Student: The target is 2''-aminoglycoside nucleotidyltransferase, an antibiotic resistance enzyme from Klebsiella pneumoniae. Its site spans helices, strands and loops rich in acidic residues and tyrosines.

Target: MDTTQVTLIHKILAAADERNLPLWIGGGWAIDARLGRVTRKHDDIDLTFPGERRGELEAIVEMLGGRVMEELDYGFLAEIGDELLDCEPAWWADEAYEIAEAPQGSCPEAAEGVIAGRPVRCNSWEAIIWDYFYYADEVPPVDWPTKHIESYRLACTSLGAEKVEVLRAAFRSRYAA

Starting nanobody: QLQLVESGGGLVQAGGSMRLSCAASGTIFGHVVGWHRQAPGKQRELVARIYAVSTTYDDSVKGRFTISRDNTKNTVYLQMNSLKVEDTAVYYCAAEFKRLSSSDPPIEYWGQGTQVTVSS

Backbone model:
């Protein structure tokens, strides 16, 4: 159990709640949140934030003793203690925040996950799986690290095979030349 | 293995314009795609980079160069205007996959380069 990361997630989310700043847990922690259990050790904490409110997230990082370590073309990497935060923006798209290039509904307003008893907002199953579709095009599955094989299997099982195949067809259609 | 092929380079007079193309063998939407250049006797440097709607330019080319992307052709372009002799270099297209996890090794692809020569 990585209680240091759970504690840090709760501190970040509590600070965000005080500002009415929505944050979405992403990546491996989003899978665990949606399942309601910790399935493995995580190397970092993935967060999705409203892009126009980046400064508020940075203020929370600094308040908790952290700093922005690196500007990424898609967001930024921050550090609090020994924990890494991989922060990616979402942008308002008519009725909801959306991650660029992700399926609609990527940032649900409702807290659909739970981390150690606390309801949390997290990216949708579809957005999580969409990233694995990119990864599969990039890295043959035979070469995947075990963590990505297991996380992908859990996410696909949770969404269901029929919905995964619909999502895969949408992915192929969107990026077909 | 993603492959990148640059085209559009050649000889151009100072003040002229040129458009470089980087054609990818597969989808590049999960990648940060950039143009780099290497002038004789110098280190390779980033010129412009694009990911989703975000673009970044080296100060030396701002206002003169524009990076853009055609998703239907898996192609990234570099429009170079008001060319100067100091823009003479081999221009390389590079694509870096956006990692699933910060602990994953970086994955980069590079094209073979295209020569741009700006004559005075």
């Amino acid at each position: 159990m990585d209680t240091t990361q759970v504690t840090l997630i709760h501190k970040i989310l509590a600070a965000a709640d005080e500002r009415n700043l929505p944050l979405w847990i992403g990546g491996g922690w989003a899978i665990d949140a949606r399942l309601g259990r910790v399935t493995r050790k995580h190397d970092d904490i993935d967060l999705t934030f409203p892009g126009e409110r980046r400064g508020e997230l940075e203020a929370i990082v600094e308040m908790l003793g952290g700093r922005v370590m690196e500007e990424l073309d898609y967001g930024f990497l921050a550090e609090i203690g020994d924990e890494l935060l991989d922060c990616e923006p979402a942008w308002w798209a008519d009725e909801a925040y959306e991650i660029a290039e992700a399926p609609q509904g990527s940032c649900p307003e409702a807290a659909e996950g739970v981390i150690a008893g606390r309801p949390v907002r997290c990216n949708s199953w579809e957005a999580i799986i969409w990233d694995y579709f990119y990864y599969a095009d990039e890295v043959p599955p035979v070469d995947w690290p075990t963590k990505h094989i297991e996380s992908y299997r859990l996410a696909c099982t949770s969404l269901g095979a029929e919905k995964v195949e619909v999502l895969r067809a949408a992915f192929r259609s969107r990026y077909a030349a | 293995q993603l492959q990148l092929v640059e085209s559009g380079g050649g000889l151009v007079q100072a003040g002229g314009s040129m458009r470089l193309s980087c054609a990818a063998s597969g989808t590049i939407f999960g990648h940060v795609v950039g143009w780099h250049r290497q002038a004789p006797g110098k280190q390779r440097e980033l010129v412009a980079r694009i990911y989703a709607v975000s673009t970044t330019y080296d100060d030396s080319v701002k206002g003169r160069f524009t990076i853009s992307r055609d998703n239907t052709k898996n192609t990234v372009y570099l429009q170079m205007n008001s060319l100067k002799v100091e823009d003479t270099a081999v221009y390389y297209c590079a694509a870096e996959f956006k990692r699933l996890s910060s602990s994953d090794p970086p994955i980069e692809y590079w094209g073979q380069g295209t020569q741009v020569t700006v004559s005075s």

Tutor: All structures and outcomes here are computed, not measured. Numbering is sequential along each chain, without an antibody scheme. Each design makes swaps in the reference, the best binder so far.

Student: What does F29I+S54G do?

Tutor: It is predicted to be neutral, so the start remains the reference. In CDR1, F29 rests against the target's Y134 and Y175, which isoleucine only grazes. In CDR2, G54 makes no steady contact. The pose shifts, and salt bridges to target D73 and E101 give way to other contacts.

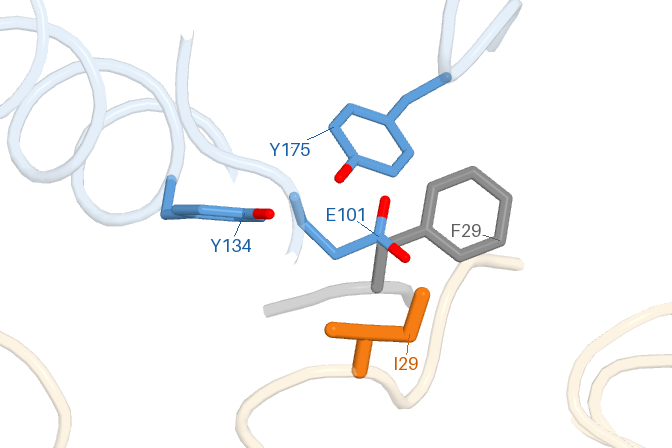
F29I, with the old side chain gray, the new orange, and target E101, Y134 and Y175 blue. In every panel, a dashed line is a polar contact in that particular model; the text counts only contacts that most of the models share.

Student: And V53G+E108D?

Tutor: It ranks worse. Neither position, in CDR2 and CDR3 respectively, holds the target before or after. Salt bridges to target E101 and K147 disappear elsewhere, suggesting an indirect effect.

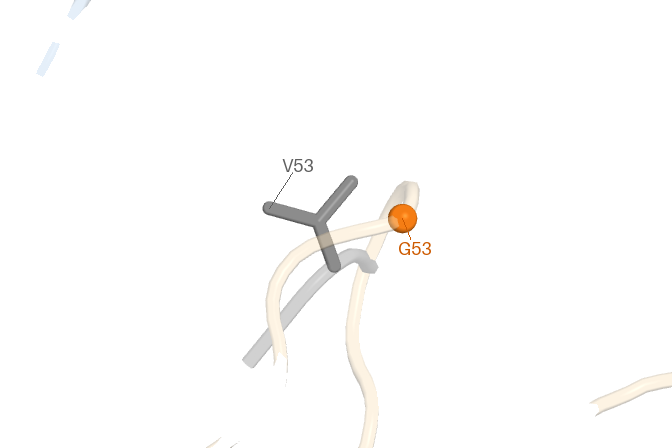
V53G, with no target residue close enough to draw.

Student: What about F29S+F97L?

Tutor: It comes out ahead in the prediction and becomes the reference. The small, polar S29 trades target Y175 for E101 and adds a hydrogen bond to Y134. In CDR3, L97 keeps phenylalanine's contacts with target Y134, Y135 and E138. Either swap could be responsible.

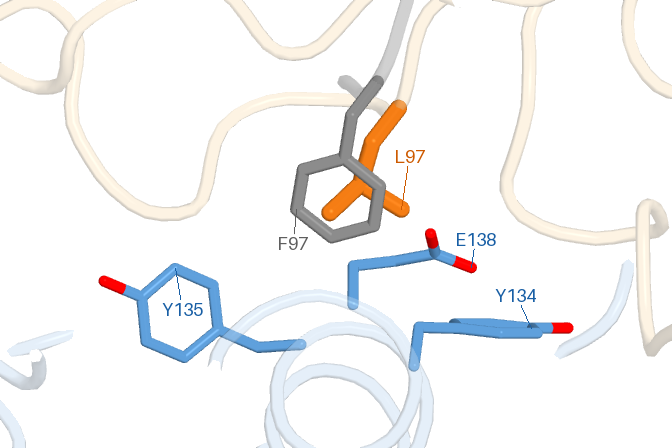
F97L beside target Y134, Y135 and E138.

Student: How does T56R+S102V fare?

Tutor: It is predicted to be deleterious. In CDR2, R56 turns a faint contact with target D73 into a salt bridge. In CDR3, however, valine lacks the hydroxyl that S102 bonds to target D44, which may outweigh that gain.

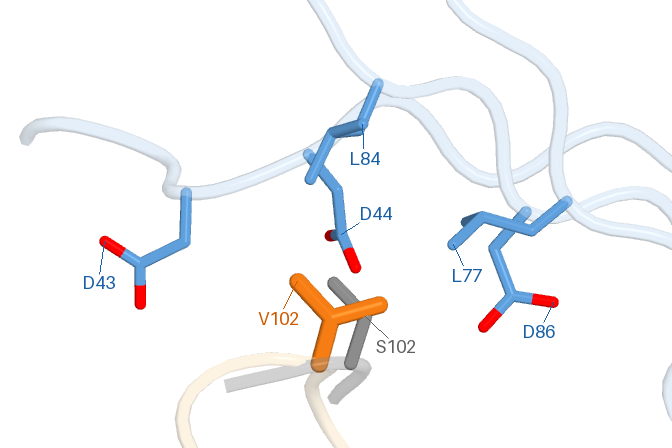
S102V near target D44, L77 and D86.

Student: And G26W+V32N?

Tutor: It ranks far worse. In CDR1, W26 newly reaches target E138, while N32 bonds to the backbone of target D73 but loses valine's contact with Y74. Lost nonpolar packing or lost glycine flexibility could be the cost.

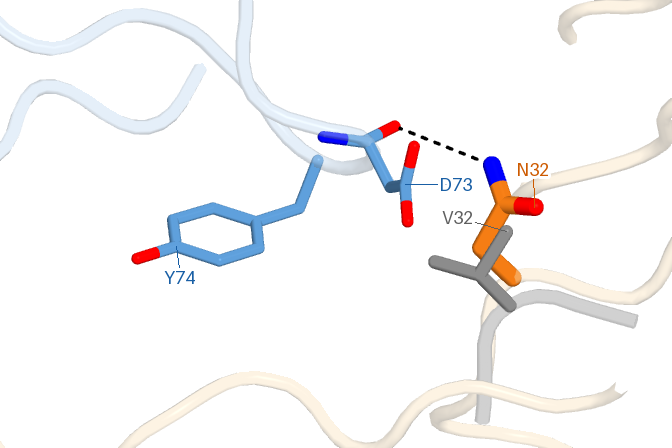
V32N beside target D73 and Y74.

Student: What happens with S29F+S101K?

Tutor: It is expected to be a far weaker binder. Binder S29 and S101 hydrogen-bond to target Y134 and K147 respectively. Lysine might repel K147, but the modelled placement is too uncertain to reveal new contacts.

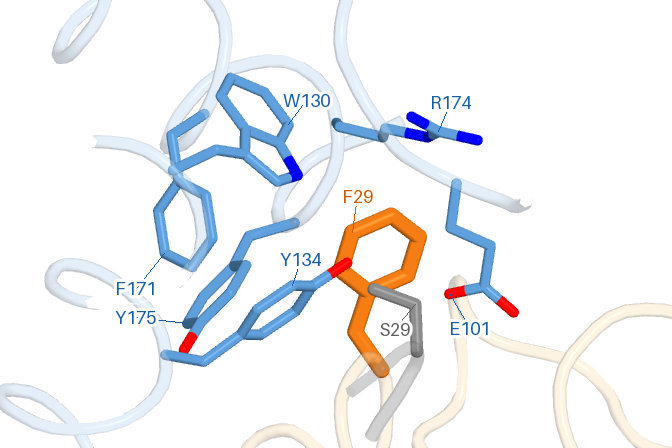
S29F near target E101, Y134 and Y175.

Student: And S29I+L97P?

Tutor: It comes out far behind in the prediction. I29 touches target Y175 instead of E101 and Y134. P97 keeps target E138 but loses Y134 and Y135, and its rigid backbone may distort CDR3.

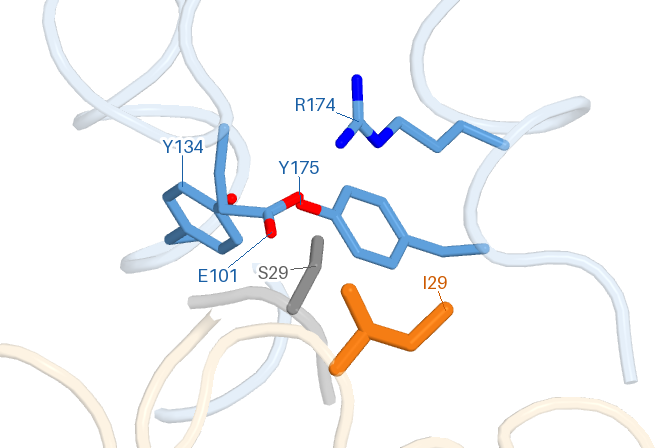
S29I with target E101, Y134 and Y175.

Student: What about S29I+S102R?

Tutor: It ranks worse, although R102 gains a salt bridge to target D86. Both serine hydroxyls go, along with their hydrogen bonds to target Y134 and D44, and the added packing apparently cannot compensate.

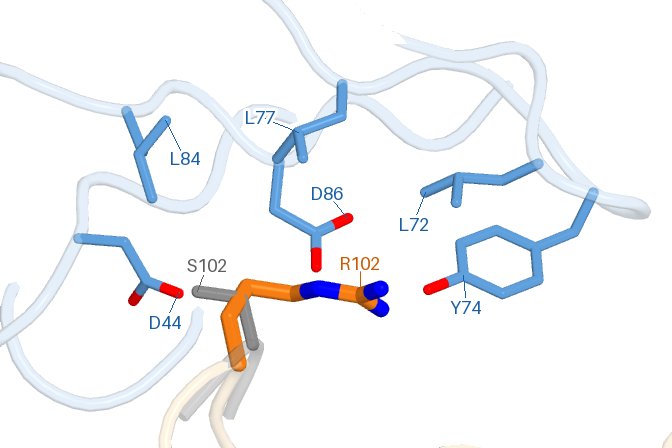
S102R among target D44, L77 and D86.

Student: And S29L+T56K?

Tutor: It is expected to reduce affinity. L29 lies against target Y134, R174 and Y175 but cannot supply serine's hydrogen bond. K56 finds no lasting partner, despite its charge and the nearby target D73.

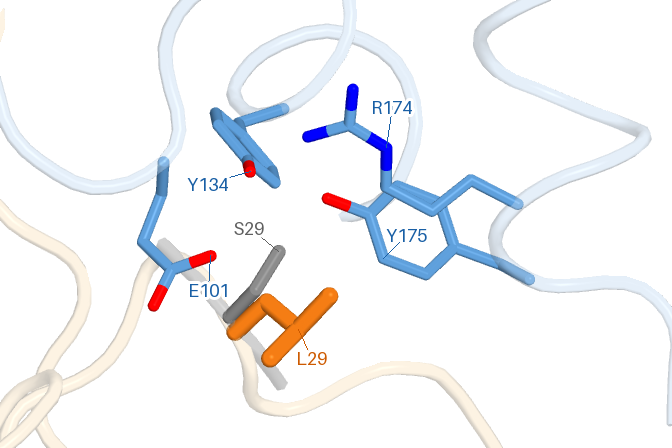
S29L beside target Y134, R174 and Y175.

Student: How about S29F+S102P?

Tutor: It is predicted to be strongly deleterious. F29 loses serine's hold on target Y134. Proline has neither a hydroxyl nor a backbone NH, and both hydrogen bonds to target D44 vanish, plausibly deepening the loss.

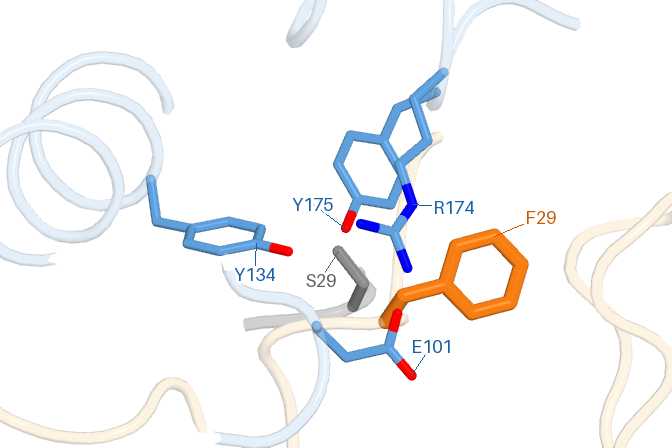
S29F with target E101, Y134 and Y175.

Student: What does T56R+S103T do?

Tutor: It ranks slightly better and becomes the reference. R56 again pairs with target D73, and bonds to the backbone of L72. T103 keeps a hydroxyl and serine's bonds to target D43 and K147. This suggests S102V was the liability in T56R+S102V.

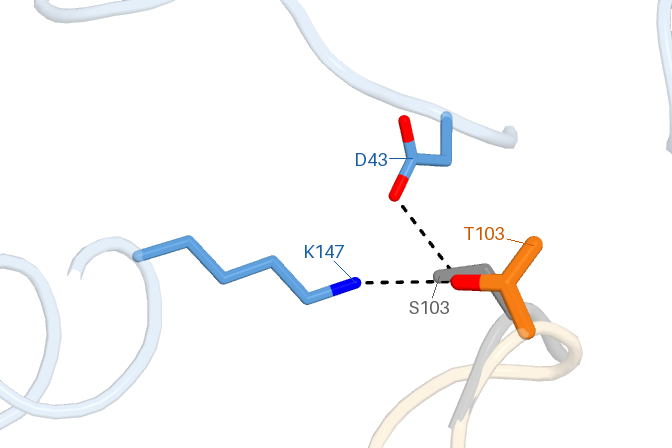
S103T beside target D43 and K147.

Student: And V53D+S102V?

Tutor: It comes out behind in the prediction. D53 loses valine's faint touch on target W91. V102 meets target L77 and D86 but again sacrifices the side-chain bond to D44, the likelier cost.

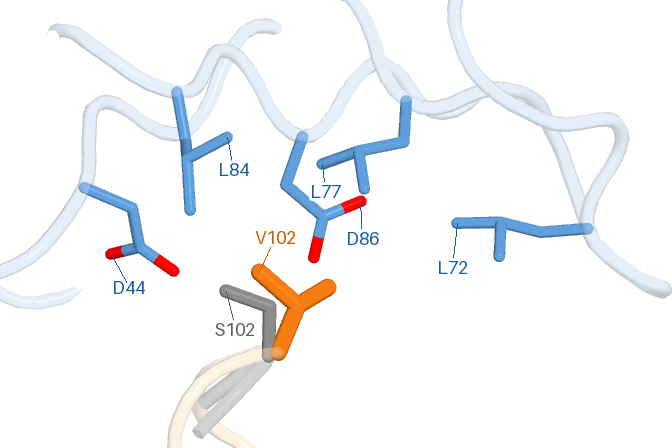
S102V among target D44, L77 and D86.

Student: What about V53D+S54T?

Tutor: It ranks about level, so the reference stays. The old side chains merely brush target W91 and D73, and the new ones hold nothing steadily. V53D seems tolerable, further implicating S102V in the previous design.

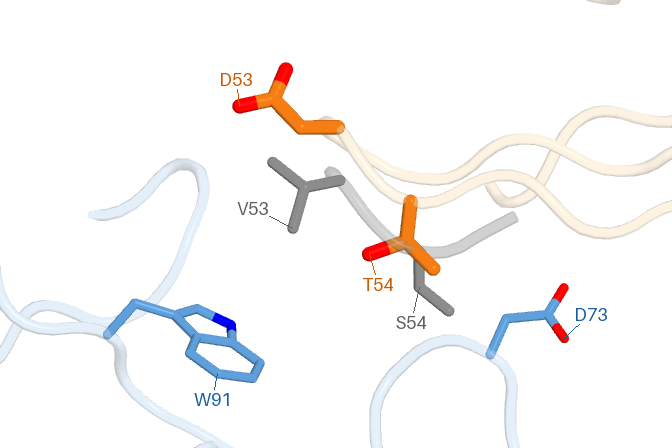
V53D+S54T near target D73 and W91.

Student: And V33M+S54T?

Tutor: It is expected to enhance affinity and becomes the reference. Position 33 in CDR1 has no steady target contact either way, and T54, like serine, only skims target D73, so their contacts don't explain the gain. Binder K98 adds a salt bridge to target D131, perhaps through loop repositioning.

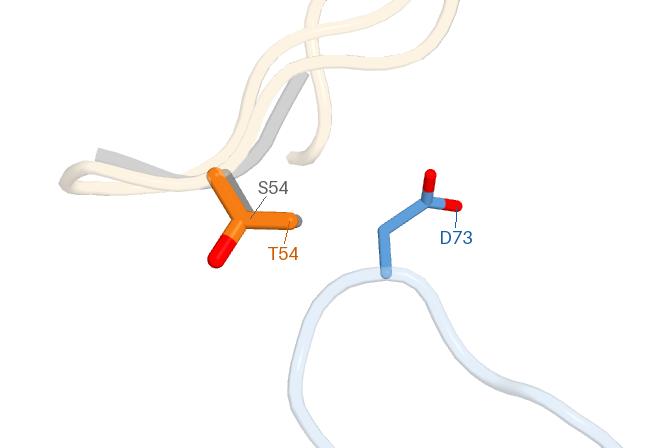
S54T beside target D73.

Student: How does L97K+S101Y fare?

Tutor: It ranks far worse, and no reliable binding arrangement emerges. Lysine puts charge where leucine meets target Y134 and Y135, while tyrosine adds bulk where serine bonds to target K147. Either could disrupt the fit.

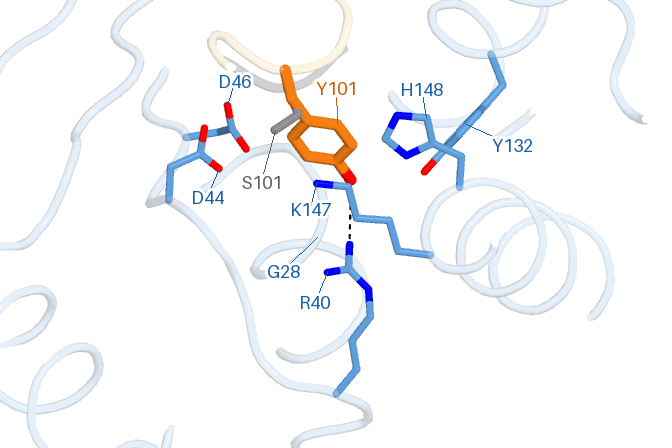
S101Y near target D44, K147 and H148.

Student: And V53Y+D104I?

Tutor: It is expected to be a much weaker binder. Y53 reaches target A100. I104 still touches target H148 but cannot accept aspartate's hydrogen bond, which may matter, as may CDR1 contacts lost elsewhere.

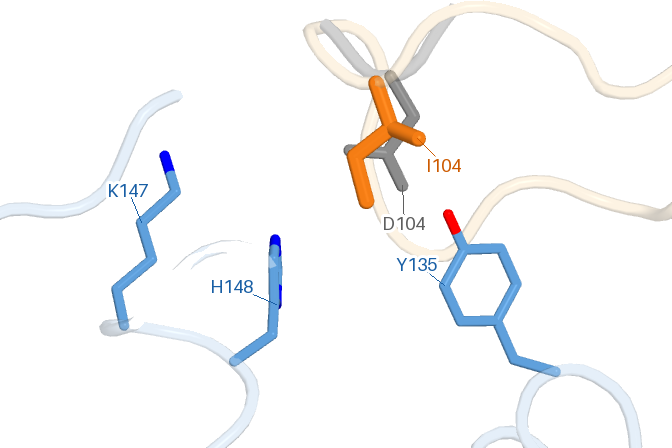
D104I beside target Y135, K147 and H148.

Student: What about V53L+T54Y?

Tutor: It ranks worse. L53 makes no steady contact, while the larger Y54 spreads over target D73, Y74 and W91. Binder S29 loses packing against target E101 and Y134, so gains in CDR2 may come at CDR1's expense.

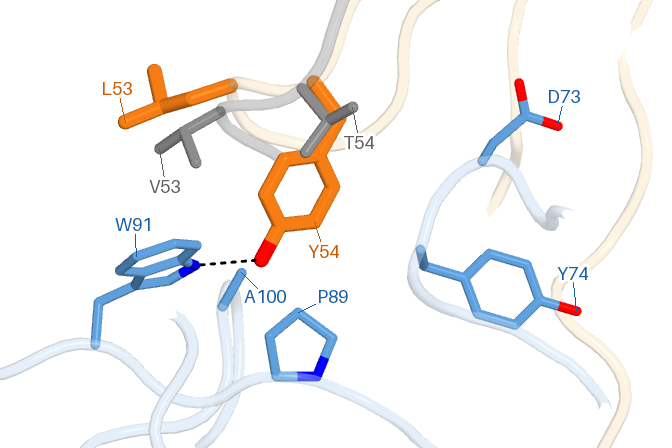
V53L+T54Y near target D73, Y74 and W91.

Student: And S29R+H31K?

Tutor: It comes out slightly behind in the prediction. K31 adds a salt bridge to histidine's contact with target E138. That may partly offset R29, which loses serine's hydrogen bonds and brings positive charge near target R174.

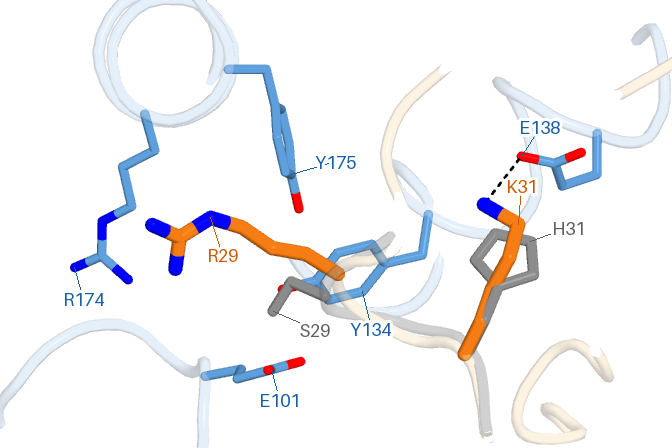
S29R+H31K with target Y134, E138, R174 and Y175.

Student: Which design is best overall?

Tutor: The one carrying F29S+V33M+S54T+T56R+F97L+S103T, which ranks far better than the start and has a confidently predicted interface.

Its sequence: QLQLVESGGGLVQAGGSMRLSCAASGTISGHVMGWHRQAPGKQRELVARIYAVTTRYDDSVKGRFTISRDNTKNTVYLQMNSLKVEDTAVYYCAAELKRLSSTDPPIEYWGQGTQVTVSS

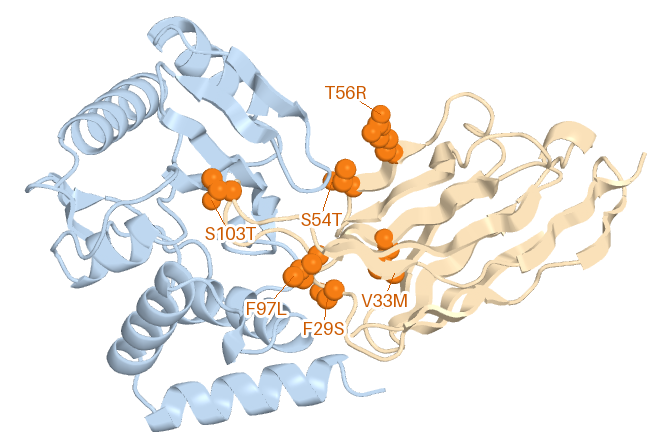
The final complex, with the target pale blue, the binder pale orange and changed side chains as orange spheres.

Student: What does this target want from a binder?

Tutor: The predictions favor a CDR3 that combines nonpolar packing with well-placed polar groups. Binder L97 and L100 lie against the target's helical tyrosines, and binder K98 pairs with target E88 and D131. Small hydroxyl side chains at binder 101 to 103 bond to target D43, D44 and K147, while binder D104 bonds to target H148.

Outside CDR3, they favor a small hydrogen-bonding residue at binder 29, amid target E101, Y134 and Y175, with binder V32, R49 and Y51 gathered around target D73. Binder 53 and 54 appear to tolerate modest changes.

Because swaps come in pairs, individual preferences remain inferences. Still, the predictions argue against bulk at binder 29 or 101, charge or proline at 97, and removing the hydrogen-bonding side chains at 102 or 104, even when the replacement offers new contacts.